# Mutating a minibinder against a Leptospira lipoprotein

The binder covers a mostly helical surface of its target, a TIGR04452 family lipoprotein from Leptospira, where leucines and small residues lie alongside polar and charged side chains.

Target sequence: MKYFKFLLFIFLFINCNNLGKSGIGEETILGRDIFDELNVYIGIFAQDVANDRVNYSRRLTDIAILSRWYDAMGVRYQKRDLSFNRKKAKSCITLTSSYLLATRDATGTLLLAAGCKLDPVAPYPLP

Starting binder, 76 residues: SFDDEADDALDAVLDFMREVAPDVEFEVVDEESDEERERATYTISYKNKDGNDVYLKVEIYREDGEIMASMSPAAQ

Folding the sequences together gives this model.
Amino acid sequence: MKYFKFLLFIFLFINCNNLGKSGIGEETILGRDIFDELNVYIGIFAQDVANDRVNYSRRLTDIAILSRWYDAMGVRYQKRDLSFNRKKAKSCITLTSSYLLATRDATGTLLLAAGCKLDPVAPYPLP
Amino acid sequence: SFDDEADDALDAVLDFMREVAPDVEFEVVDEESDEERERATYTISYKNKDGNDVYLKVEIYREDGEIMASMSPAAQ
């Protein structure tokens, strides 16, 4: 019991010591929230494809290309519990989603996502 | 020289783009460089699935002694 509370205190103390450098909770966003936001845009695009009877078969290939959007941006499902920089993540989501909706170019969306690849913020894995 | 480093960096960026989209033919259609400012901008075109020309911009520059690259949509 005592050492468990001591370990919890150490983790809190370490996080407090980094407030001026690493920021606070509103400075970060979870991978699951990024993943979920990308899913919203994929759903919007897929509905657009379902409504376009003229280009339907060509656009189905685009949906398959967009399945790689998460991996290109570095936010695969396995990273859903990791933290990322909020401002950079929102900027990358806005860049890629705005491009997709304006141009319907899935290839360019992947290229922009890969060029805006996110990395988890420290300290999360290794002490 | 910066121009030589920028050429090498552009080749690396093009190789990366071809890895992401191997069935797409990428073409450099414009180049602006400024050796004194250590900054170069390239416009790359390709055809999307609709057959329309699409343009992406690659900017290569030196920051803190390192060659950096960024990619963005071309032209407003």
């Amino acid at each position: 019991m005592k050492y468990f509370k001591f370990l919890l205190f150490i983790f809190l103390f370490i996080n407090c010591n980094n407030l001026g450098k690493s920021g606070i909770g509103e400075e970060t966003i979870l991978g699951r929230d990024i993943f979920d936001e990308l899913n919203v845009y994929i759903g919007i695009f897929a509905q657009d494809v379902a409504n376009d009877r003229v280009n339907y078969s060509r656009r189905l290939t685009d949906i398959a290309i967009l399945s790689r959007w998460y991996d290109a941006m570095g936010v695969r499902y396995q990273k859903r519990d990791l933290s990322f920089n909020r401002k950079k993540a929102k900027s990358c989501i806005t860049l890629t989603s705005s491009y997709l909706l304006a141009t319907r170019d899935a290839t360019g969306t992947l290229l922009l996502a890969a060029g805006c690849k996110l990395d988890p913020v420290a300290p999360y894995p290794l002490p | 020289s910066f121009d030589d480093e920028a050429d090498d960096a552009l080749d690396a960026v093009l190789d990366f783009m071809r890895e992401v989209a191997p069935d797409v033919e990428f073409e450099v259609v414009d180049e602006e460089s400024d050796e004194e400012r250590e900054r170069a901008t390239y416009t790359i075109s390709y055809k999307n699935k609709d057959g329309n020309d699409v343009y992406l911009k690659v900017e290569i520059y030196r920051e803190d002694g390192e060659i950096m690259a960024s990619m963005s949509p071309a032209a407003q």

The site includes target residues from Arg58 to Arg68 and from Leu95 to Gly115, which the binder meets with its first helix, three strands and nearby loops. All structures and binding changes here are computed predictions, not laboratory measurements. Each variant is made from and compared with the current lead, the best design up to that point.

1. Problem: Binder Phe16, in the first helix, rests against target Ala114. What does F16M do? Solution: Predicted affinity rises sharply, and the variant becomes the current lead. Met16 still touches target Ala114, while the binder shifts and its Pro73 leaves target Leu95. A flexible side chain may fit here better than a rigid ring, though the contacts do not explain so large a gain.

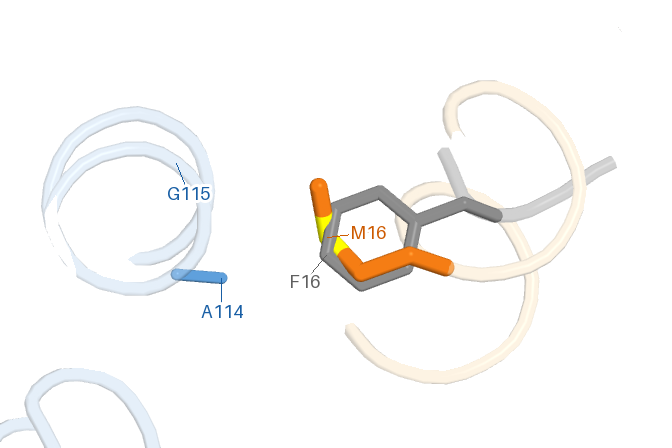
F16M beside target Ala114 and Gly115, with the old side chain gray, the new one orange and target residues blue. Here and below, any dashes link polar atoms that lie close in one sampled model; the description keeps to bonds found in a majority of the models.

2. Problem: Binder Val54, on strand 3, grazes target Tyr99 and Asp105, while binder Met71, on strand 4, meets target Leu111 and Leu112. How does V54M/M71L fare? Solution: Predicted affinity rises, and both mutations are kept. Met54 reaches target Thr103 and Asp105, and Leu71 retains both leucines. Binder Tyr46 gains a hydrogen bond to target Tyr99, and binder Leu56 and Pro73 pick up target Leu112 and Leu95, respectively. Closer packing is the likely cause, but neither mutation can be credited alone.

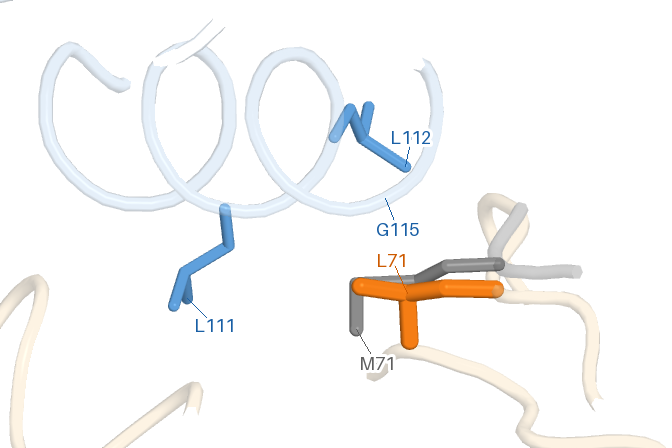
M71L beside target Leu111, Leu112 and Gly115.

3. Problem: Binder Tyr46, on strand 2, hydrogen-bonds to target Tyr99, Asp105 and the Gly108 backbone, and lies against Asp105 and Leu111. What follows from Y46R? Solution: Predicted affinity falls steeply, so the current lead stays. No reliable binding arrangement emerges. Although arginine could pair with the aspartate, it probably cannot replace an aromatic ring beside the leucine.

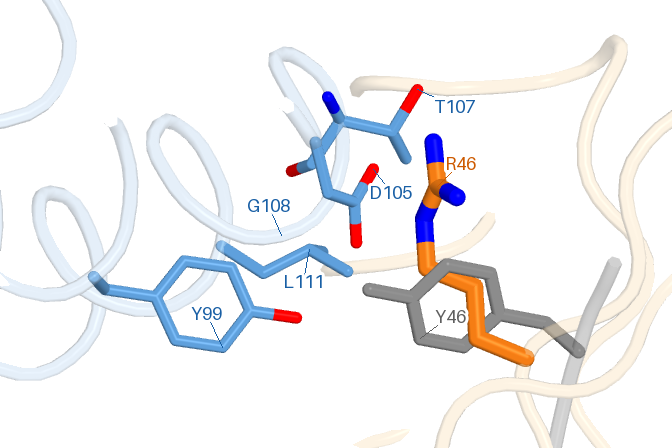
Y46R laid onto the earlier pose, near target Tyr99, Asp105 and Leu111.

4. Problem: Binder Leu56, on strand 3, touches target Leu111 and Leu112. What is the effect of L56V? Solution: Predicted affinity falls, and the mutation is dropped. Val56 has no steady contact, and binder Leu71 loses target Leu112, although binder Lys49 gains target Arg58. Valine seems too short to reach the leucines.

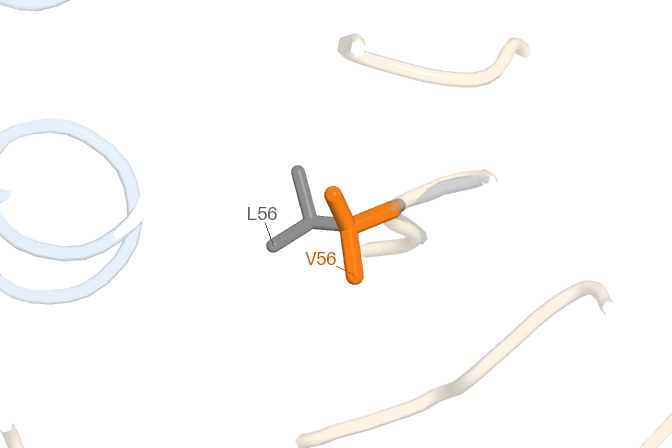
L56V with the old binder laid onto the new pose and no target residue close enough to draw.

5. Problem: Binder Ala9, in the first helix, has no steady target contact, and binder Lys49, in a loop, brushes target Thr61, Asp62 and Ile65. What does A9G/K49Q do? Solution: Predicted affinity is about unchanged, and the current lead stands. The binder shifts, Gly9 stays out of contact and Gln49 settles against target Ile65. Both positions appear peripheral.

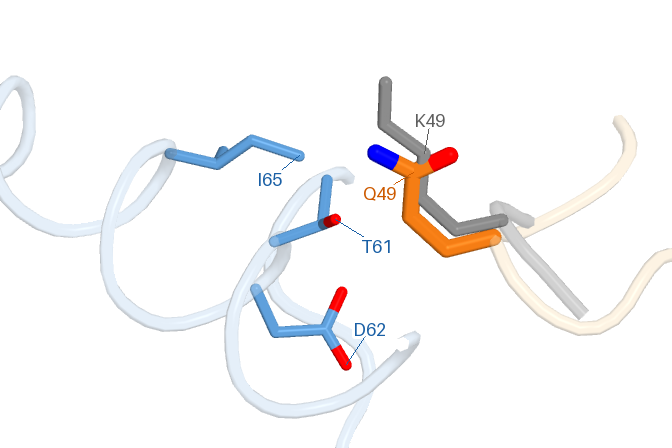
K49Q near target Thr61, Asp62 and Ile65, with the old binder laid onto the new pose.

6. Problem: Binder Phe26, in a loop, contacts target Leu111, and binder Met54 lies against target Thr103 and Asp105. How does F26R/M54E compare? Solution: There is a large fall in predicted affinity, and the variant is discarded. Its position on the target is uncertain. Arginine beside a leucine, glutamate beside an aspartate, or both could be responsible.

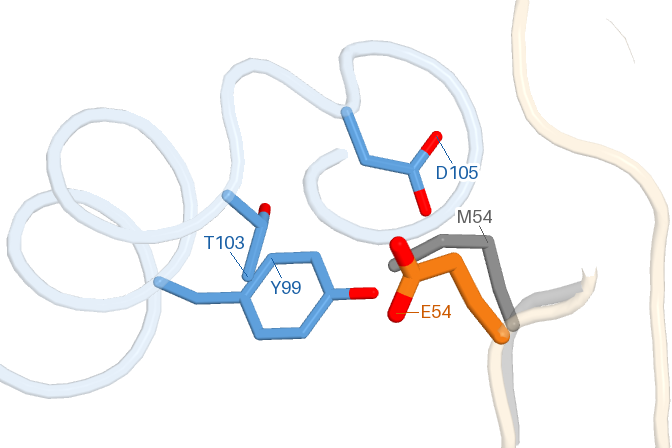
M54E laid onto the earlier pose, near target Tyr99, Thr103 and Asp105.

7. Problem: Binder Met17, in the first helix, sits against target Leu111. What happens with M17Q? Solution: Predicted affinity falls sharply, so Met17 stays. Gln17 still touches target Leu111, but binder Leu71 no longer does, and a new salt bridge from binder Lys49 to target Asp62 does not compensate. Glutamine is similar in length to methionine, so the likely cost is placing a polar amide against a nonpolar surface.

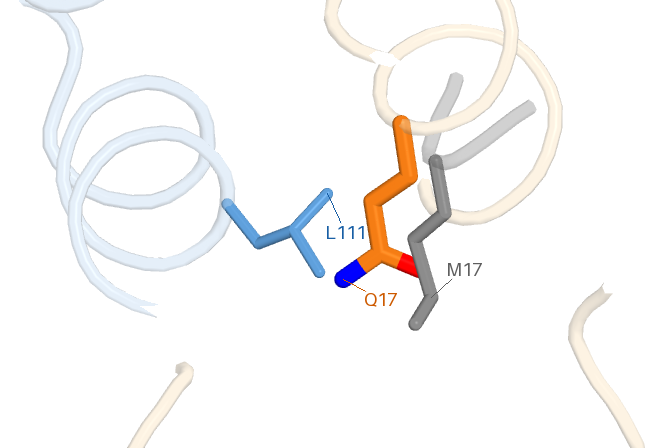
M17Q beside target Leu111.

8. Problem: Binder Tyr46 makes hydrogen bonds to target Tyr99, Asp105 and Gly108 and touches Leu111. What does Y46W change? Solution: Predicted affinity holds roughly level, and the current lead keeps tyrosine. Trp46 lies against target Gly108 and Leu111 without those hydrogen bonds. Binder Leu71 loses both target leucines, while binder Lys49 forms a salt bridge with target Asp62. A large aromatic ring may matter more here than the hydroxyl.

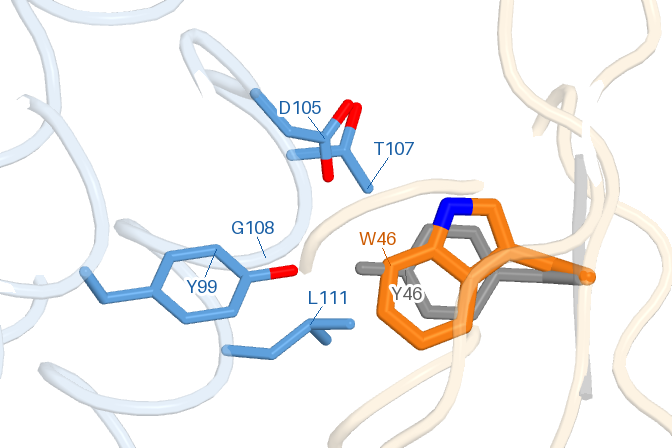
Y46W beside target Tyr99, Asp105, Gly108 and Leu111.

9. Problem: Binder Ala21, in a loop, just reaches target Thr107, and binder Leu56 meets target Leu111 and Leu112. What comes of A21L/L56W? Solution: Predicted affinity falls a long way, and neither mutation is kept. The complex cannot be modelled with confidence. Tryptophan may be too bulky for position 56, though its effect is not separated from that of binder Leu21.

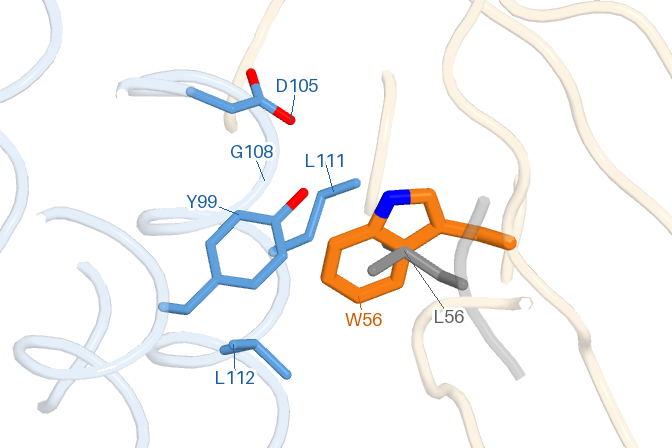
L56W beside target Tyr99, Gly108, Leu111 and Leu112.

10. Problem: Binder Val20, in the first helix, touches target Leu110 and Leu111, and its backbone hydrogen-bonds to target Arg68. Binder Ser72, on strand 4, skims target Leu112. How does V20A/S72P fare? Solution: A steep fall in predicted affinity rules it out. No dependable pose is found. Alanine may give up nonpolar packing, and proline, which lacks a backbone hydrogen-bond donor, may disrupt the strand.

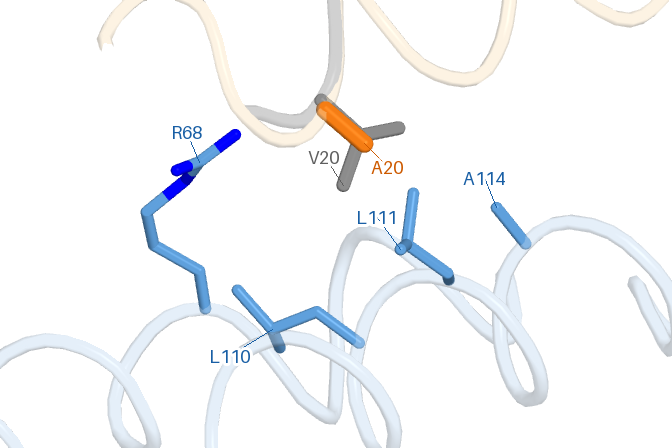
V20A laid onto the earlier pose, near target Arg68, Leu110 and Leu111.

11. Problem: Binder Lys49 has only faint contact with target Thr61, Asp62 and Ile65. What does K49Q do alone? Solution: Predicted affinity stays about the same, and lysine is retained. Gln49 touches target Arg58 and Ile65 and hydrogen-bonds to Thr107. These added contacts may count for little because polar groups at an interface edge can interact just as well with water.

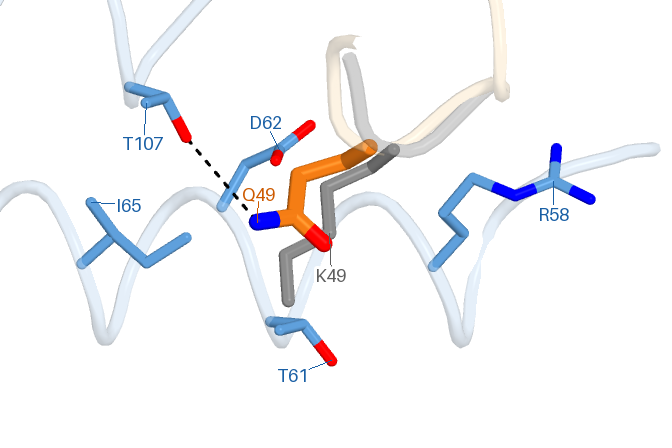
K49Q beside target Arg58, Ile65 and Thr107.

12. Problem: Binder Glu19, in the first helix, grazes target Arg68, and binder Met54 contacts target Thr103 and Asp105. What is the result of E19A/M54E? Solution: Predicted affinity falls heavily, leaving the current lead in place. The binder has no clear placement. Both variants containing Glu54 fare badly, which suggests repulsion from target Asp105, although neither tests it alone.

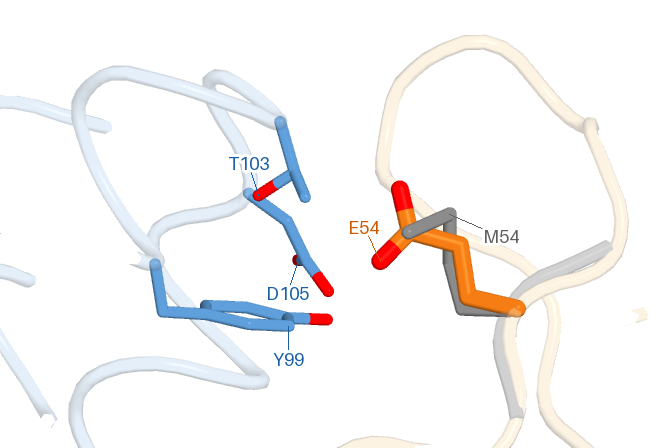
M54E superimposed on the earlier pose, with target Tyr99, Thr103 and Asp105.

13. Problem: Binder Met16 touches target Ala114, and binder Tyr46 engages target Tyr99, Asp105, Gly108 and Leu111. What does M16R/Y46K do? Solution: The variant is dropped after a large fall in predicted affinity. Its contacts cannot be assigned reliably. Losing the ring at position 46 could be enough, as with Y46R, and a charge beside target Ala114 may add to the cost.

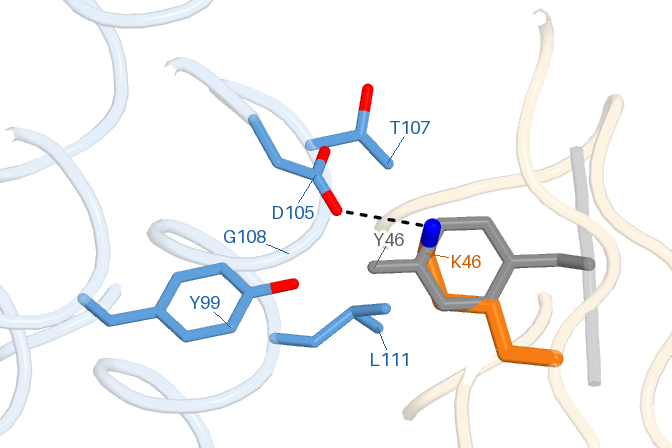
Y46K beside target Tyr99, Asp105 and Leu111.

14. Problem: Binder Glu19 lightly contacts target Arg68, while binder Tyr46 lies against target Asp105 and Leu111. How does E19R/Y46V compare? Solution: Predicted affinity falls far below that of the current lead, which stays. No trustworthy pose results. Valine is nonpolar but probably lacks the reach of the ring, and binder Arg19 may also repel target Arg68.

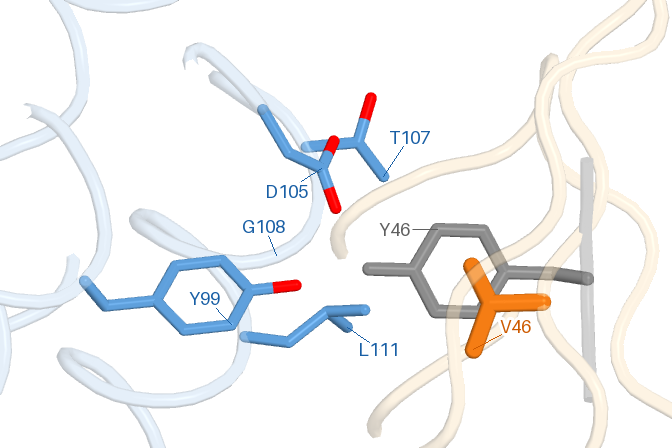
Y46V laid onto the earlier pose, near target Tyr99, Asp105 and Leu111.

15. Problem: Binder Glu19 brushes target Arg68, and binder Leu56 rests on target Leu111 and Leu112. What follows from E19H/L56A? Solution: Predicted affinity falls sharply, and both mutations are set aside. The binding arrangement is unresolved. Lost packing at position 56 would agree with L56V, but a contribution from binder His19 cannot be excluded.

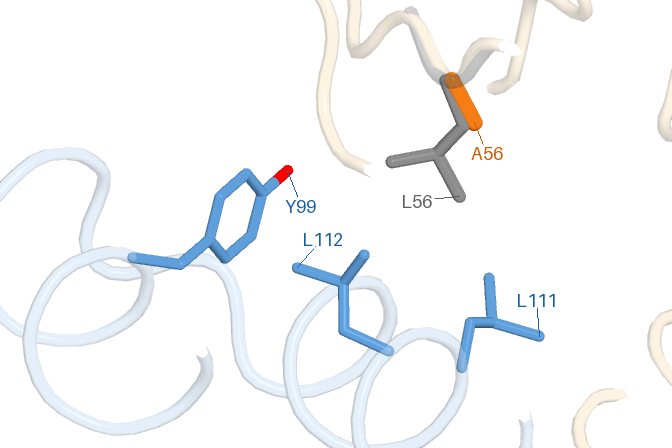
L56A laid onto the earlier pose, near target Tyr99, Leu111 and Leu112.

16. Problem: In the binder's loops, Ala21 skims target Thr107 and Arg37 has no steady target contact. What happens with A21M/R37E? Solution: Predicted affinity rises, making this the current lead. Met21 reaches target Ile65, Thr107 and Leu111, while binder Glu37 makes no steady contact. The added packing is a plausible cause, though the charge reversal is not tested separately.

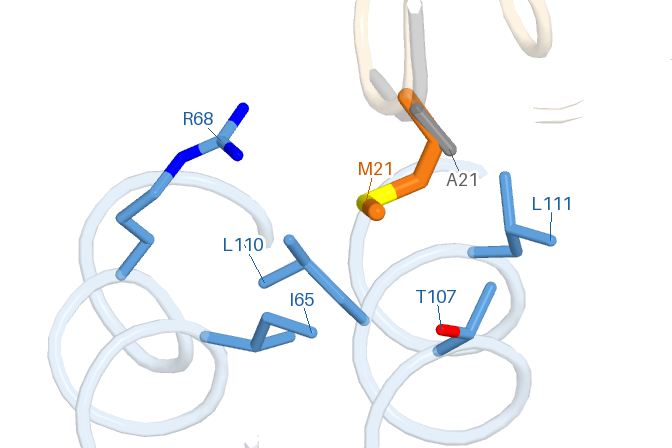
A21M beside target Ile65, Thr107 and Leu111.

17. Problem: Binder Phe26 touches target Leu111, and binder Leu71 touches target Leu111 and Leu112. What does F26Y/L71Q do? Solution: Predicted affinity falls, and the variant is not kept. Tyr26 preserves its contact, but Gln71 only grazes target Leu95, Leu111, Leu112 and Gly115. Weaker nonpolar packing at position 71 is the likelier explanation, although the new hydroxyl may also matter.

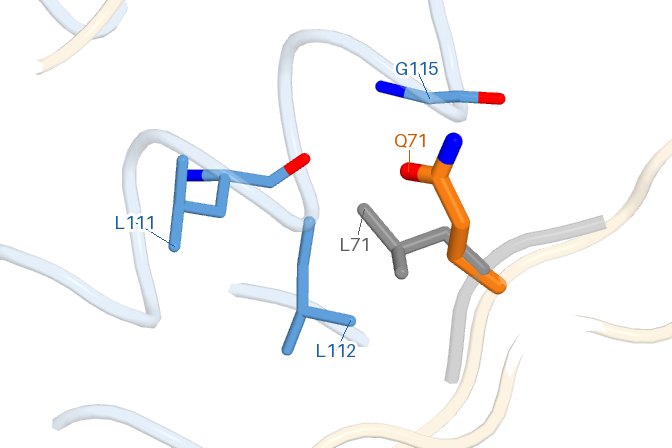
L71Q beside target Leu111, Leu112 and Gly115.

18. Problem: Binder Asp50, in a loop, forms a salt bridge with target Arg58, and binder Leu56 contacts target Leu111 and Leu112. How does D50T/L56Y fare? Solution: Predicted affinity falls steeply, and the current lead remains. Thr50 trades the salt bridge for contact with target Asn55 and Arg59. Binder Tyr56 touches target Tyr99, Gly108 and both leucines, and hydrogen-bonds to the Gly108 backbone. The binder shifts: its Met21 and Lys49 gain target Leu110 and Asp62, respectively, but its Met16 loses target Ala114, and its Met21 and Leu71 lose target Leu111. The larger ring may displace other side chains, and the missing salt bridge may contribute.

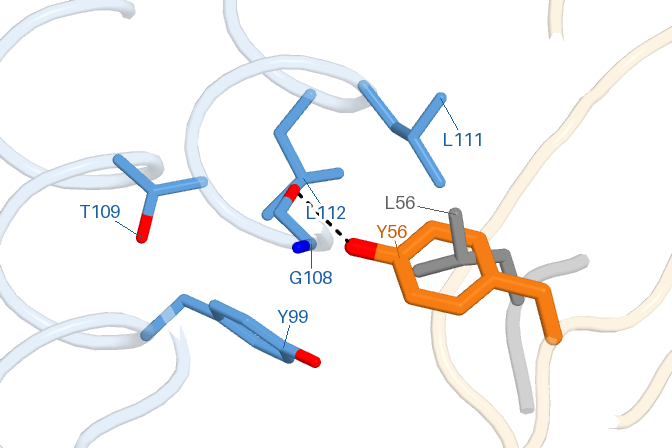
L56Y beside target Tyr99, Gly108, Leu111 and Leu112.

19. Problem: Binder Asp7, in the first helix, and binder Thr43, on strand 2, have no steady target contacts. What is the effect of D7K/T43I? Solution: Predicted affinity is essentially unchanged, and neither mutation is carried forward. The new side chains also lack steady contacts, which probably explains the result.

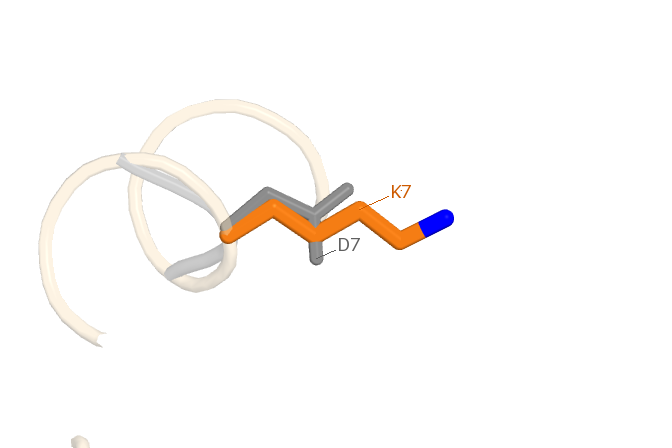
D7K, with no target residue close enough to draw.

The best design overall is variant 16, which carries F16M/A21M/R37E/V54M/M71L. Its interface is modelled with confidence, and its predicted affinity is far above that of the starting binder.

Final binder sequence: SFDDEADDALDAVLDMMREVMPDVEFEVVDEESDEEEERATYTISYKNKDGNDMYLKVEIYREDGEIMASLSPAAQ

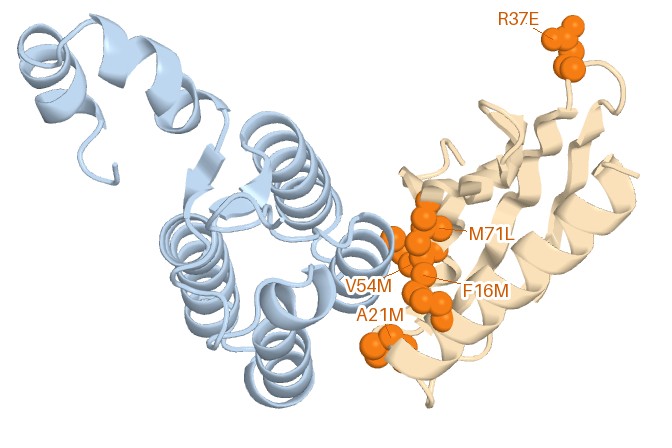
The whole final complex, with the target pale blue, the binder pale orange and side chains that differ from the start as orange spheres.

The predictions favor a binder that surrounds target Leu111 and its neighbors with well-fitted nonpolar side chains. Binder Met17, Val20, Met21, Phe26, Leu56 and Leu71 all meet that leucine, and binder Pro73 extends the patch to target Leu95, Tyr99 and Leu112. On the binder, methionine is favored over phenylalanine at position 16 and over glutamine at 17. Position 46 suits a large aromatic residue, either tyrosine or tryptophan, and position 56 does best with leucine among the residues tried. Binder Met21, Met54 and Leu71 are supported only as parts of paired mutations, and binder Asp50 retains its salt bridge to target Arg58.

The predictions argue against polar or charged side chains facing the target leucines, against losing the ring at binder position 46 and against shortening position 56. Paired mutations also suggest avoiding a bulky ring at 56, an acidic residue at 54, and alanine at 20 combined with proline at 72. The mutations tried at binder positions 7, 9, 43 and 49 leave predicted affinity about where it is.